Designing a minibinder for the PepSY domain-containing protein of Paracoccus yeei

Target sequence: MKRILLASTLIAFGAPAFADTDPTADQVAKIDEALAAMTCEVDADNIDVENDGSFDLDDVICADGQYDIKLNADFTEKERRKE

Starting binder: SEERRLELEAERNELLRQFQRLVIEFVRKYPSYSSAATSLNVAINTAANAEDEEAFKFYVNQLLSLVRGIDPEIAEKMEETAEEILEVIKKLNQ

The predicted pose of the binder on its target:
């Protein structure tokens, strides 16, 4: 088992221009898990991460219809609007 | 490598969404099974995200047992997608 120390790479990011941007793989997984409990699914390309850490989900496919959904930063439902 | 792991996580996420679409298809066709199928699918997603191969297999088998008795065609698609997910989880655990 090797521990490879890559301490030099963390600083390369510079100015992060990713507020209101694409979600990380970890965020997608957690959003998908929250949506599974609602019997819903969303294309990852339809997820926007807002400046406050909340998520805007566009064209969410649910068993009972299609919605735009907003999730809080803790992945709980803030609101939904049926399309 | 970190790059390889990120690729595998993205692949797992895409396959789980494909599996989720099959669960939605099943629930739309058979709404009386919505609670059972959704509860099992939540456990499946949680196990997959935890990279827990044994829990994943356990809950997939329970869901497949339910779905096969109702719609074998959907069950076949679910099984195929679940096998792909399990292979990705195995790679993540190596």
């Amino acid at each position: 088992m090797k521990r490879i120390l890559l301490a030099s790479t963390l600083i390369a990011f510079g100015a992060p221009a990713f507020a209101d941007t694409d979600p990380t793989a970890d965020q997608v997984a957690k959003i998908d898990e929250a949506l599974a409990a609602m019997t819903c699914e969303v294309d990852a390309d339809n997820i926007d991460v807002e400046n406050d850490g909340s998520f805007d989900l566009d064209d969410v496919i649910c068993a009972d219809g299609q919605y735009d959904i907003k999730l809080n930063a803790d992945f709980t439902e803030k609101e939904r609007r049926k399309e | 490598s970190e790059e390889r792991r990120l690729e595998l996580e993205a692949e797992r996420n895409e396959l789980l969404r494909q599996f989720q679409r099959l669960v939605i298809e099943f629930v739309r066709k058979y709404p009386s099974y919505s609670s059972a199928a959704t509860s099992l699918n939540v456990a499946i997603n949680t196990a997959a995200n935890a990279e827990d191969e044994e829990a994943f297999k356990f809950y997939v088998n329970q869901l497949l047992s339910l779905v096969r008795g109702i719609d074998p065609e959907i069950a076949e698609k679910m099984e195929e997608t679940a096998e792909e997910i399990l292979e990705v989880i195995k790679k993540l655990n190596q």

All structures and outcomes here are model predictions, and none has been tested by experiment.

1. Rank V42→I against the starting design: which is predicted to bind the target more strongly? Result: The starting design, by a wide margin. V42, on the binder's second helix, rests against A36 and A37 of a target helix. Isoleucine keeps A37 but loses A36. Its extra carbon may be hard to accommodate where the helices come so close.

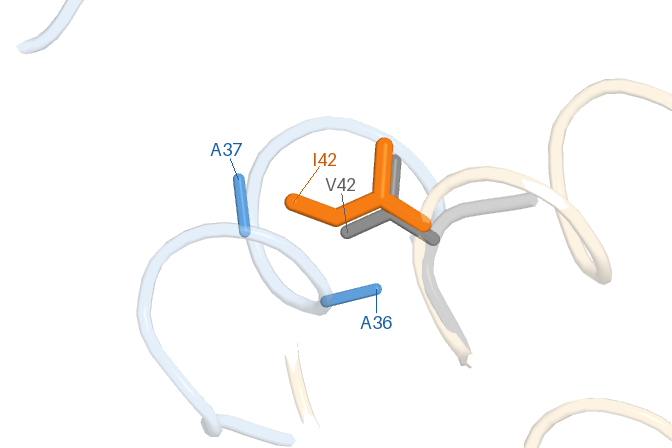
Binder mutation V42→I beside target A36 and A37, with the old side chain gray, the new one orange and target residues blue. Each close-up shows one of several predicted models, with close polar atoms joined by dashes; only those that persist from model to model count as bonds in the text.

2. Is the Q20→S variant predicted to be a weaker or stronger partner for the target? Result: Much weaker, it appears. Q20, on the binder's first helix, lies against target A36, C40 and E41 and hydrogen-bonds to the C40 backbone. With serine, the binder has no reliable placement. Serine is polar too, but probably too short to reach that backbone.

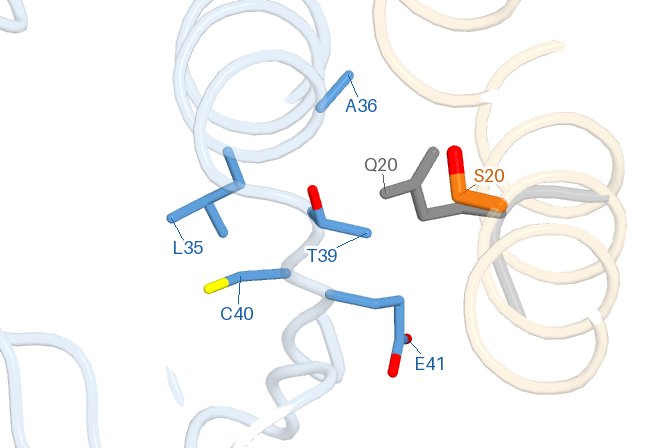
Q20→S overlaid on the earlier pose, near target A36, C40 and E41.

3. Is I24→H predicted to improve on the best design so far? Result: No, a large step backward. I24, on the binder's first helix, sits against the target loop at T39, C40 and E41. The histidine variant cannot be positioned with confidence. A flat, polar ring likely makes a poor substitute for a branched hydrocarbon on this surface.

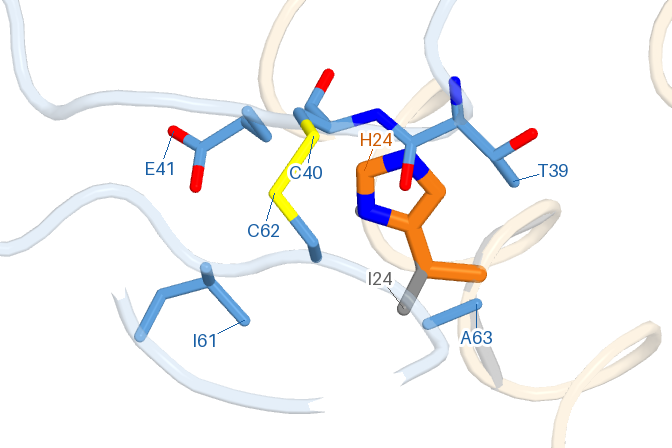
I24→H overlaid on the earlier pose, near target T39, C40 and E41.

4. How does Q20→A look for predicted binding? Result: Very poor; binding deteriorates sharply. The modelled arrangement is again uncertain. Alanine cannot make the binder glutamine's hydrogen bond to target C40 and offers little surface to A36 and E41. Together with serine, it suggests that this position needs reach.

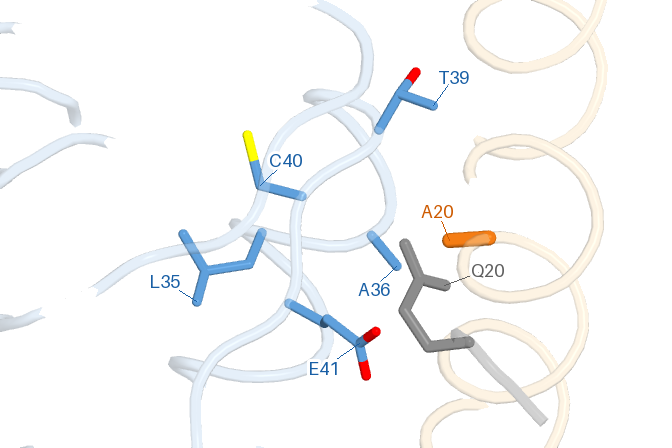
Q20→A near target A36, C40 and E41.

5. Rank R21→A against the best design so far: which is expected to bind more strongly? Result: The best design so far, by a long way. R21, on the binder's first helix, lies along target E41 and forms a salt bridge with it. Alanine has neither the length nor the charge for this, which may be why no dependable complex emerges.

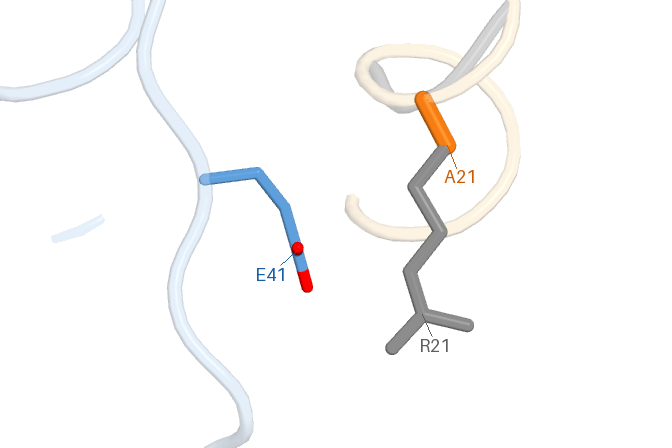
R21→A overlaid on the earlier pose, near target E41.

6. Is the R21→F variant a weaker or stronger partner in the model? Result: Far weaker. Phenylalanine keeps a large side chain at this binder position, yet how the variant would dock is unclear. Bulk apparently cannot replace the positive charge that pairs with target E41.

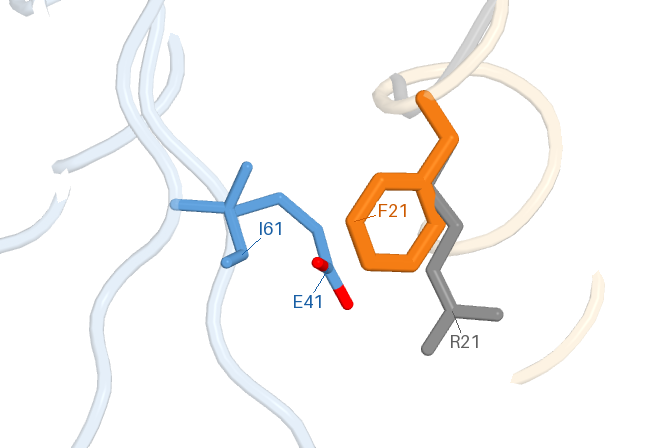
R21→F overlaid on the earlier pose, near target E41 and I61.

7. Is R17→K predicted to be an improvement? Result: No, a major setback. R17, on the binder's first helix, touches target D32 and E41 and makes a salt bridge to D32. Lysine preserves the charge, but the variant finds no convincing position. Arginine's longer reach and broad, hydrogen-bonding guanidinium group may matter as well as its charge.

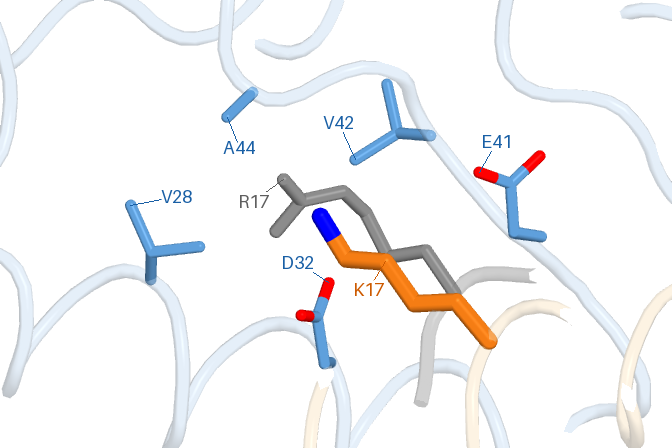
R17→K near target D32 and E41.

8. How does R17→Y look for computed binding? Result: Poor; binding falls steeply. Tyrosine can donate a hydrogen bond, but it cannot reproduce the binder's salt bridge to target D32, and the docking becomes doubtful. A rigid, neutral ring seems ill suited to a spot flanked by acidic side chains.

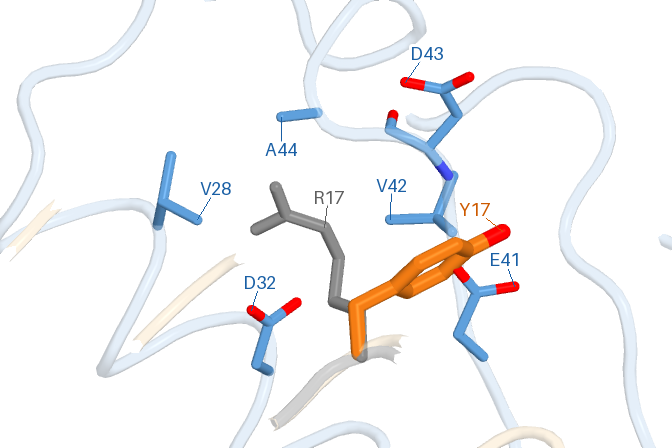
R17→Y overlaid on the earlier pose, near target D32 and E41.

9. Rank R12→Q against the best design so far: which is predicted to bind more strongly? Result: The best design so far, and by a lot. R12, on the binder's first helix, only grazes target A29, and glutamine makes no lasting contact. These contacts do not explain so large a drop. Losing positive charge near an acidic target is one possible cause.

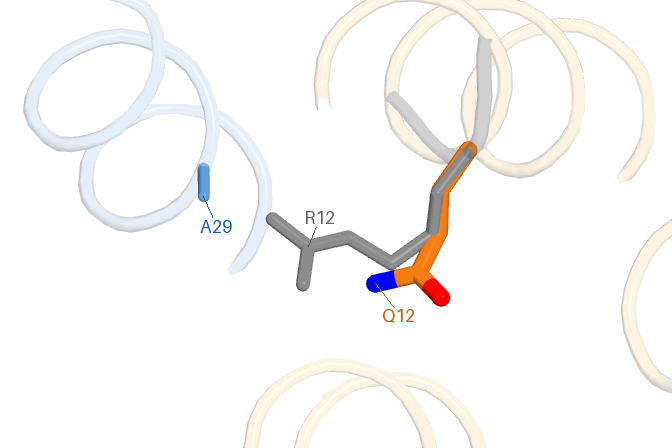
R12→Q near target A29.

10. Is the R17→F variant expected to be a weaker or stronger partner? Result: Considerably weaker. Phenylalanine offers neither charge nor hydrogen bonding to target D32 and E41, and the binder's location is left unresolved. With lysine and tyrosine also faring badly, the position appears to need arginine's particular combination of shape and charge.

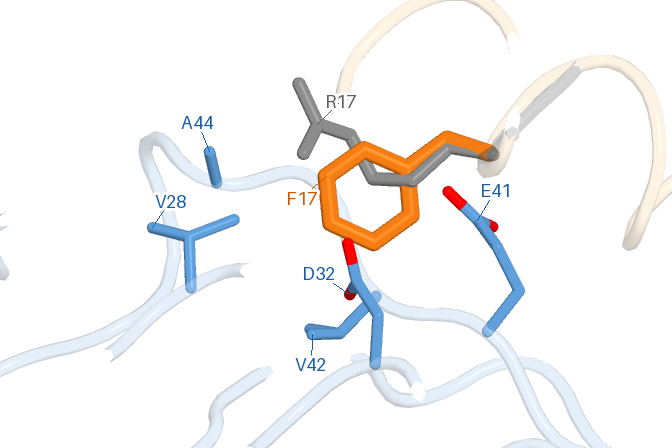
R17→F overlaid on the earlier pose, near target D32 and E41.

11. Does the model make N13→H an improvement on the best design so far? Result: No, a step backward. N13, on the binder's first helix, hydrogen-bonds to the backbone of target A25 and nestles against V28 and A29. Histidine keeps V28 but gives up A25 and A29. It instead touches target D32 and A44, hydrogen-bonding to D32 and to the backbone of target V42 and A44.

Other binder residues adjust. E9 meets target A25, I24 loses target E41, and R17 leaves D32 for a salt bridge with E41 and contact with target V42. The new bonds seemingly do not repay the disruption, perhaps because histidine takes D32 away from R17.

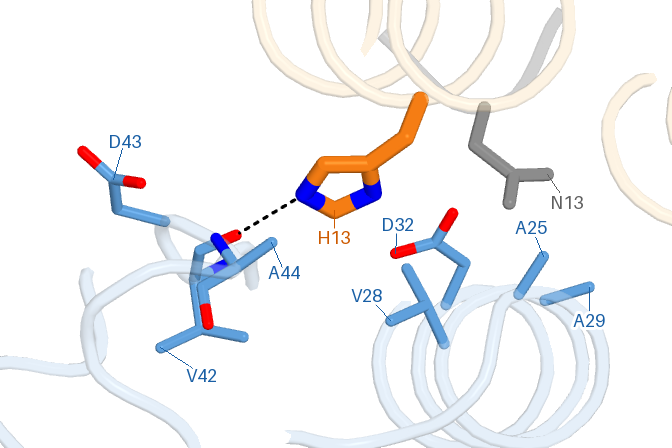
N13→H among target A25, V28, A29, D32, V42 and A44.

12. How does Q20→R look for predicted binding? Result: Poor; binding weakens greatly. The binder's new arginine still lies against target A36 and E41 and adds a salt bridge to D32, but it loses C40, including the backbone hydrogen bond. Length and charge are apparently not enough. All the replacements tried here point to the value of glutamine's fit with C40.

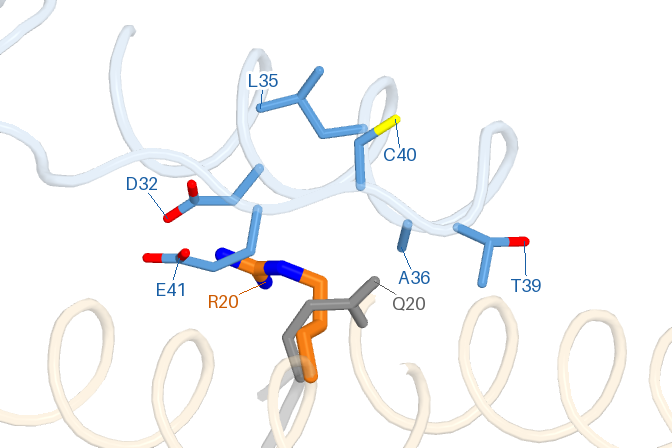
Q20→R near target D32, A36, C40 and E41.

13. Rank T46→K against the best design so far: which is predicted to bind more strongly? Result: The variant appears stronger. T46, on the binder's second helix, hydrogen-bonds to target E33, and lysine turns that link into a salt bridge. A flexible, positive side chain plausibly suits this glutamate better than a short, neutral one. T46→K is carried forward in the best design so far.

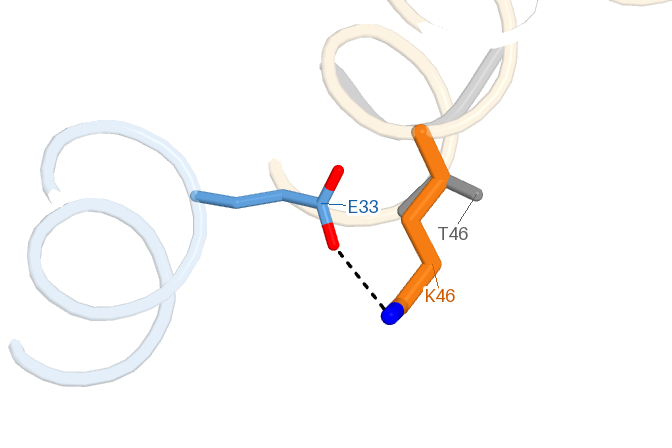
T46→K beside target E33.

14. Is the I24→M variant a weaker or stronger partner, as modelled? Result: Weaker, it appears. Methionine retains isoleucine's contacts with target T39, C40 and E41 and extends to I61 and C62 on a strand. Meanwhile, binder R17 loses contact with target E41, and binder V27 with T39. As with histidine, the compact isoleucine seems the better fit, and reaching farther may unsettle its neighbors.

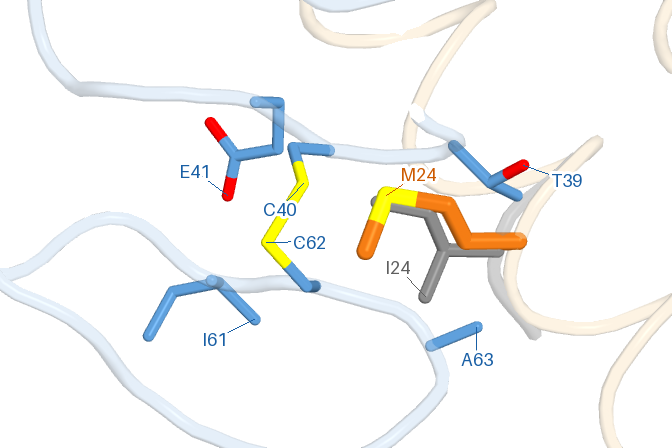
I24→M near target T39, C40, E41, I61 and C62.

15. Is R28→F predicted to improve on the best design so far? Result: No, a long step backward. R28, on the binder's first helix, hydrogen-bonds to the backbone of target C62 and A63 and leans on A63. Phenylalanine merely brushes A63, although binder I24 and V27 now touch that residue. The added nonpolar contact probably cannot make up for leaving the target backbone without its hydrogen-bond donor.

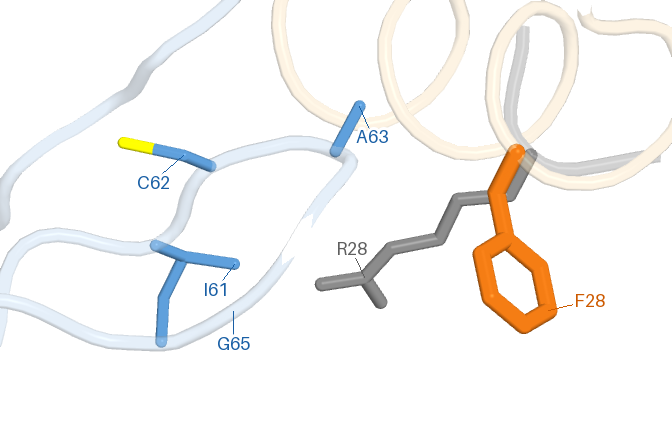
R28→F near target C62 and A63.

16. How does V42→I look for predicted binding, now that the binder carries K46? Result: Poor; binding deteriorates. As before, valine touches target A36 and A37, while isoleucine touches only A37. The penalty is less severe this time, but the repeat supports a preference for the smaller side chain.

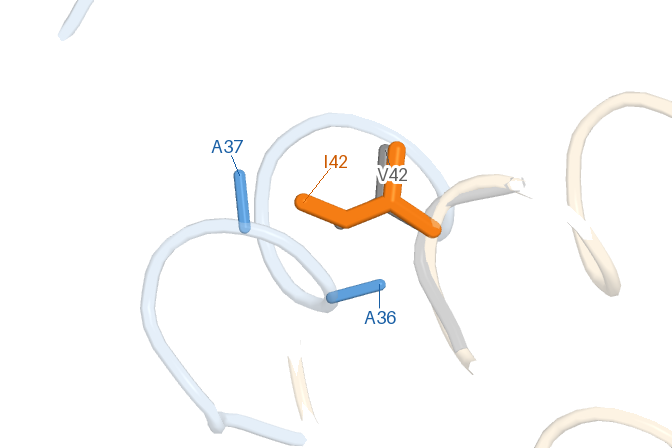
V42→I beside target A36 and A37.

17. Rank K46→D against the best design so far: which is expected to bind more strongly? Result: The best design so far, by a large margin. Aspartate replaces the binder's salt bridge to target E33 with a likely repulsion, and the model settles on no trustworthy complex. The order at this position, positive over neutral over negative, fits an electrostatic explanation.

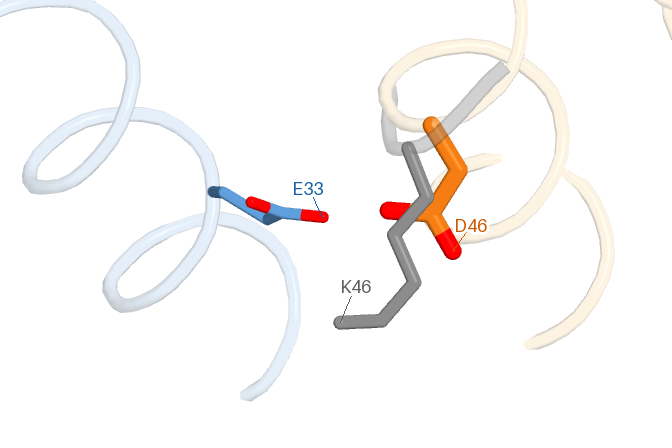
K46→D near target E33.

18. Is the N45→F variant predicted to be a weaker or stronger partner? Result: Stronger, it appears. N45, on the binder's second helix, only skims target E33 and A36. Phenylalanine settles against D32, E33 and A36. Its ring probably fills underused space, covering the alanine and the nonpolar stems of the acidic side chains without sacrificing a polar bond. N45→F joins T46→K in the best design so far.

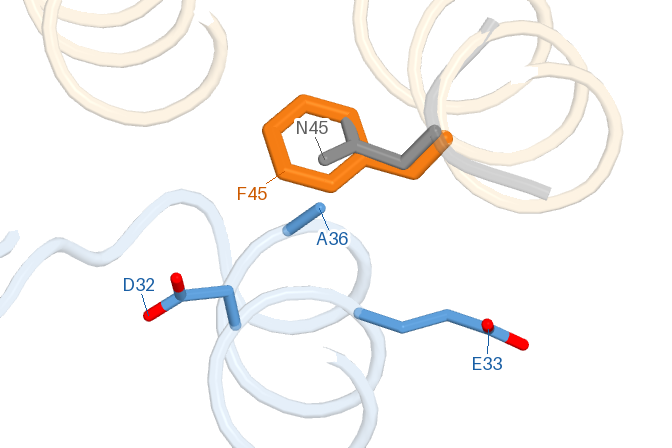
N45→F against target D32, E33 and A36.

19. Is N41→H predicted to be an improvement? Result: No, a big step backward. N41, on the binder's second helix, makes only glancing contact with target A36, whereas histidine presses against it. The contacts alone do not account for the loss, though the ring might crowd an area already occupied by binder Q20 and F45.

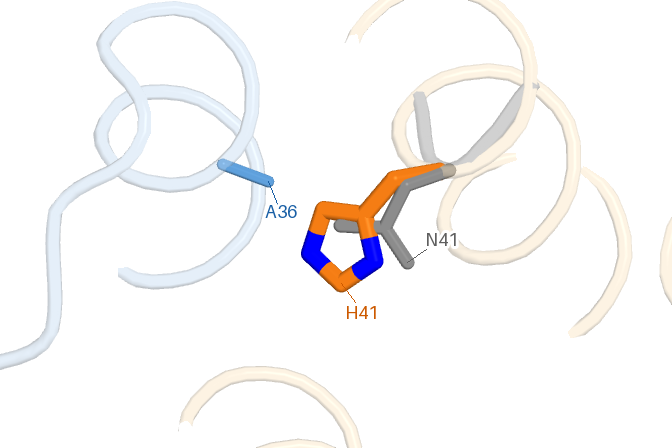
N41→H near target A36, with the earlier binder overlaid on the new pose.

The best design overall carries N45→F/T46→K and is predicted to bind far better than the starting design.

Final binder: SEERRLELEAERNELLRQFQRLVIEFVRKYPSYSSAATSLNVAIFKAANAEDEEAFKFYVNQLLSLVRGIDPEIAEKMEETAEEILEVIKKLNQ

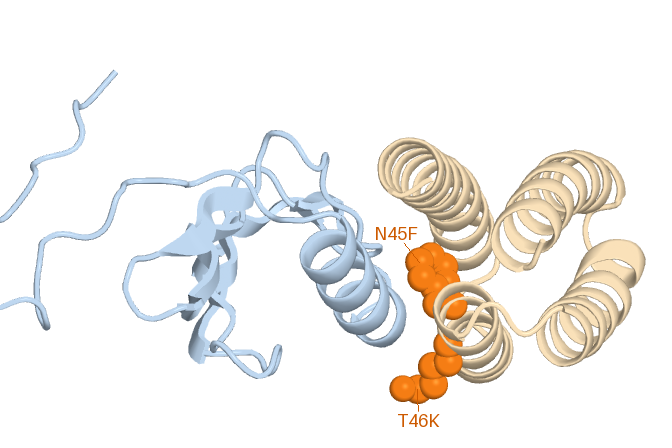
The final complex, with the target pale blue, the binder pale orange and side chains that differ from the start as orange spheres.

The predictions favor a binder that meets this target's acidic side chains with well-placed positive charges: R17 for target D32, R21 for target E41 and D43, and K46 for target E33. They also favor hydrogen bonds to the target backbone, from binder N13 to A25, Q20 to C40, and R28 to C62 and A63. Binder T38 and N49, which were not varied, add hydrogen bonds to target T39 and to target A29 and E33, respectively.

For packing, the predictions prefer compact side chains at binder I24, against the target's T39 to E41 loop, and binder V42, against target A37, with an aromatic ring at binder position 45 covering target D32, E33 and A36. They argue against a negative charge at binder position 46, replacing the arginines at 12, 17, 21 or 28, shortening or lengthening Q20, and enlarging N13, N41 or V42. New contacts are a doubtful bargain when they displace an existing salt bridge or backbone hydrogen bond.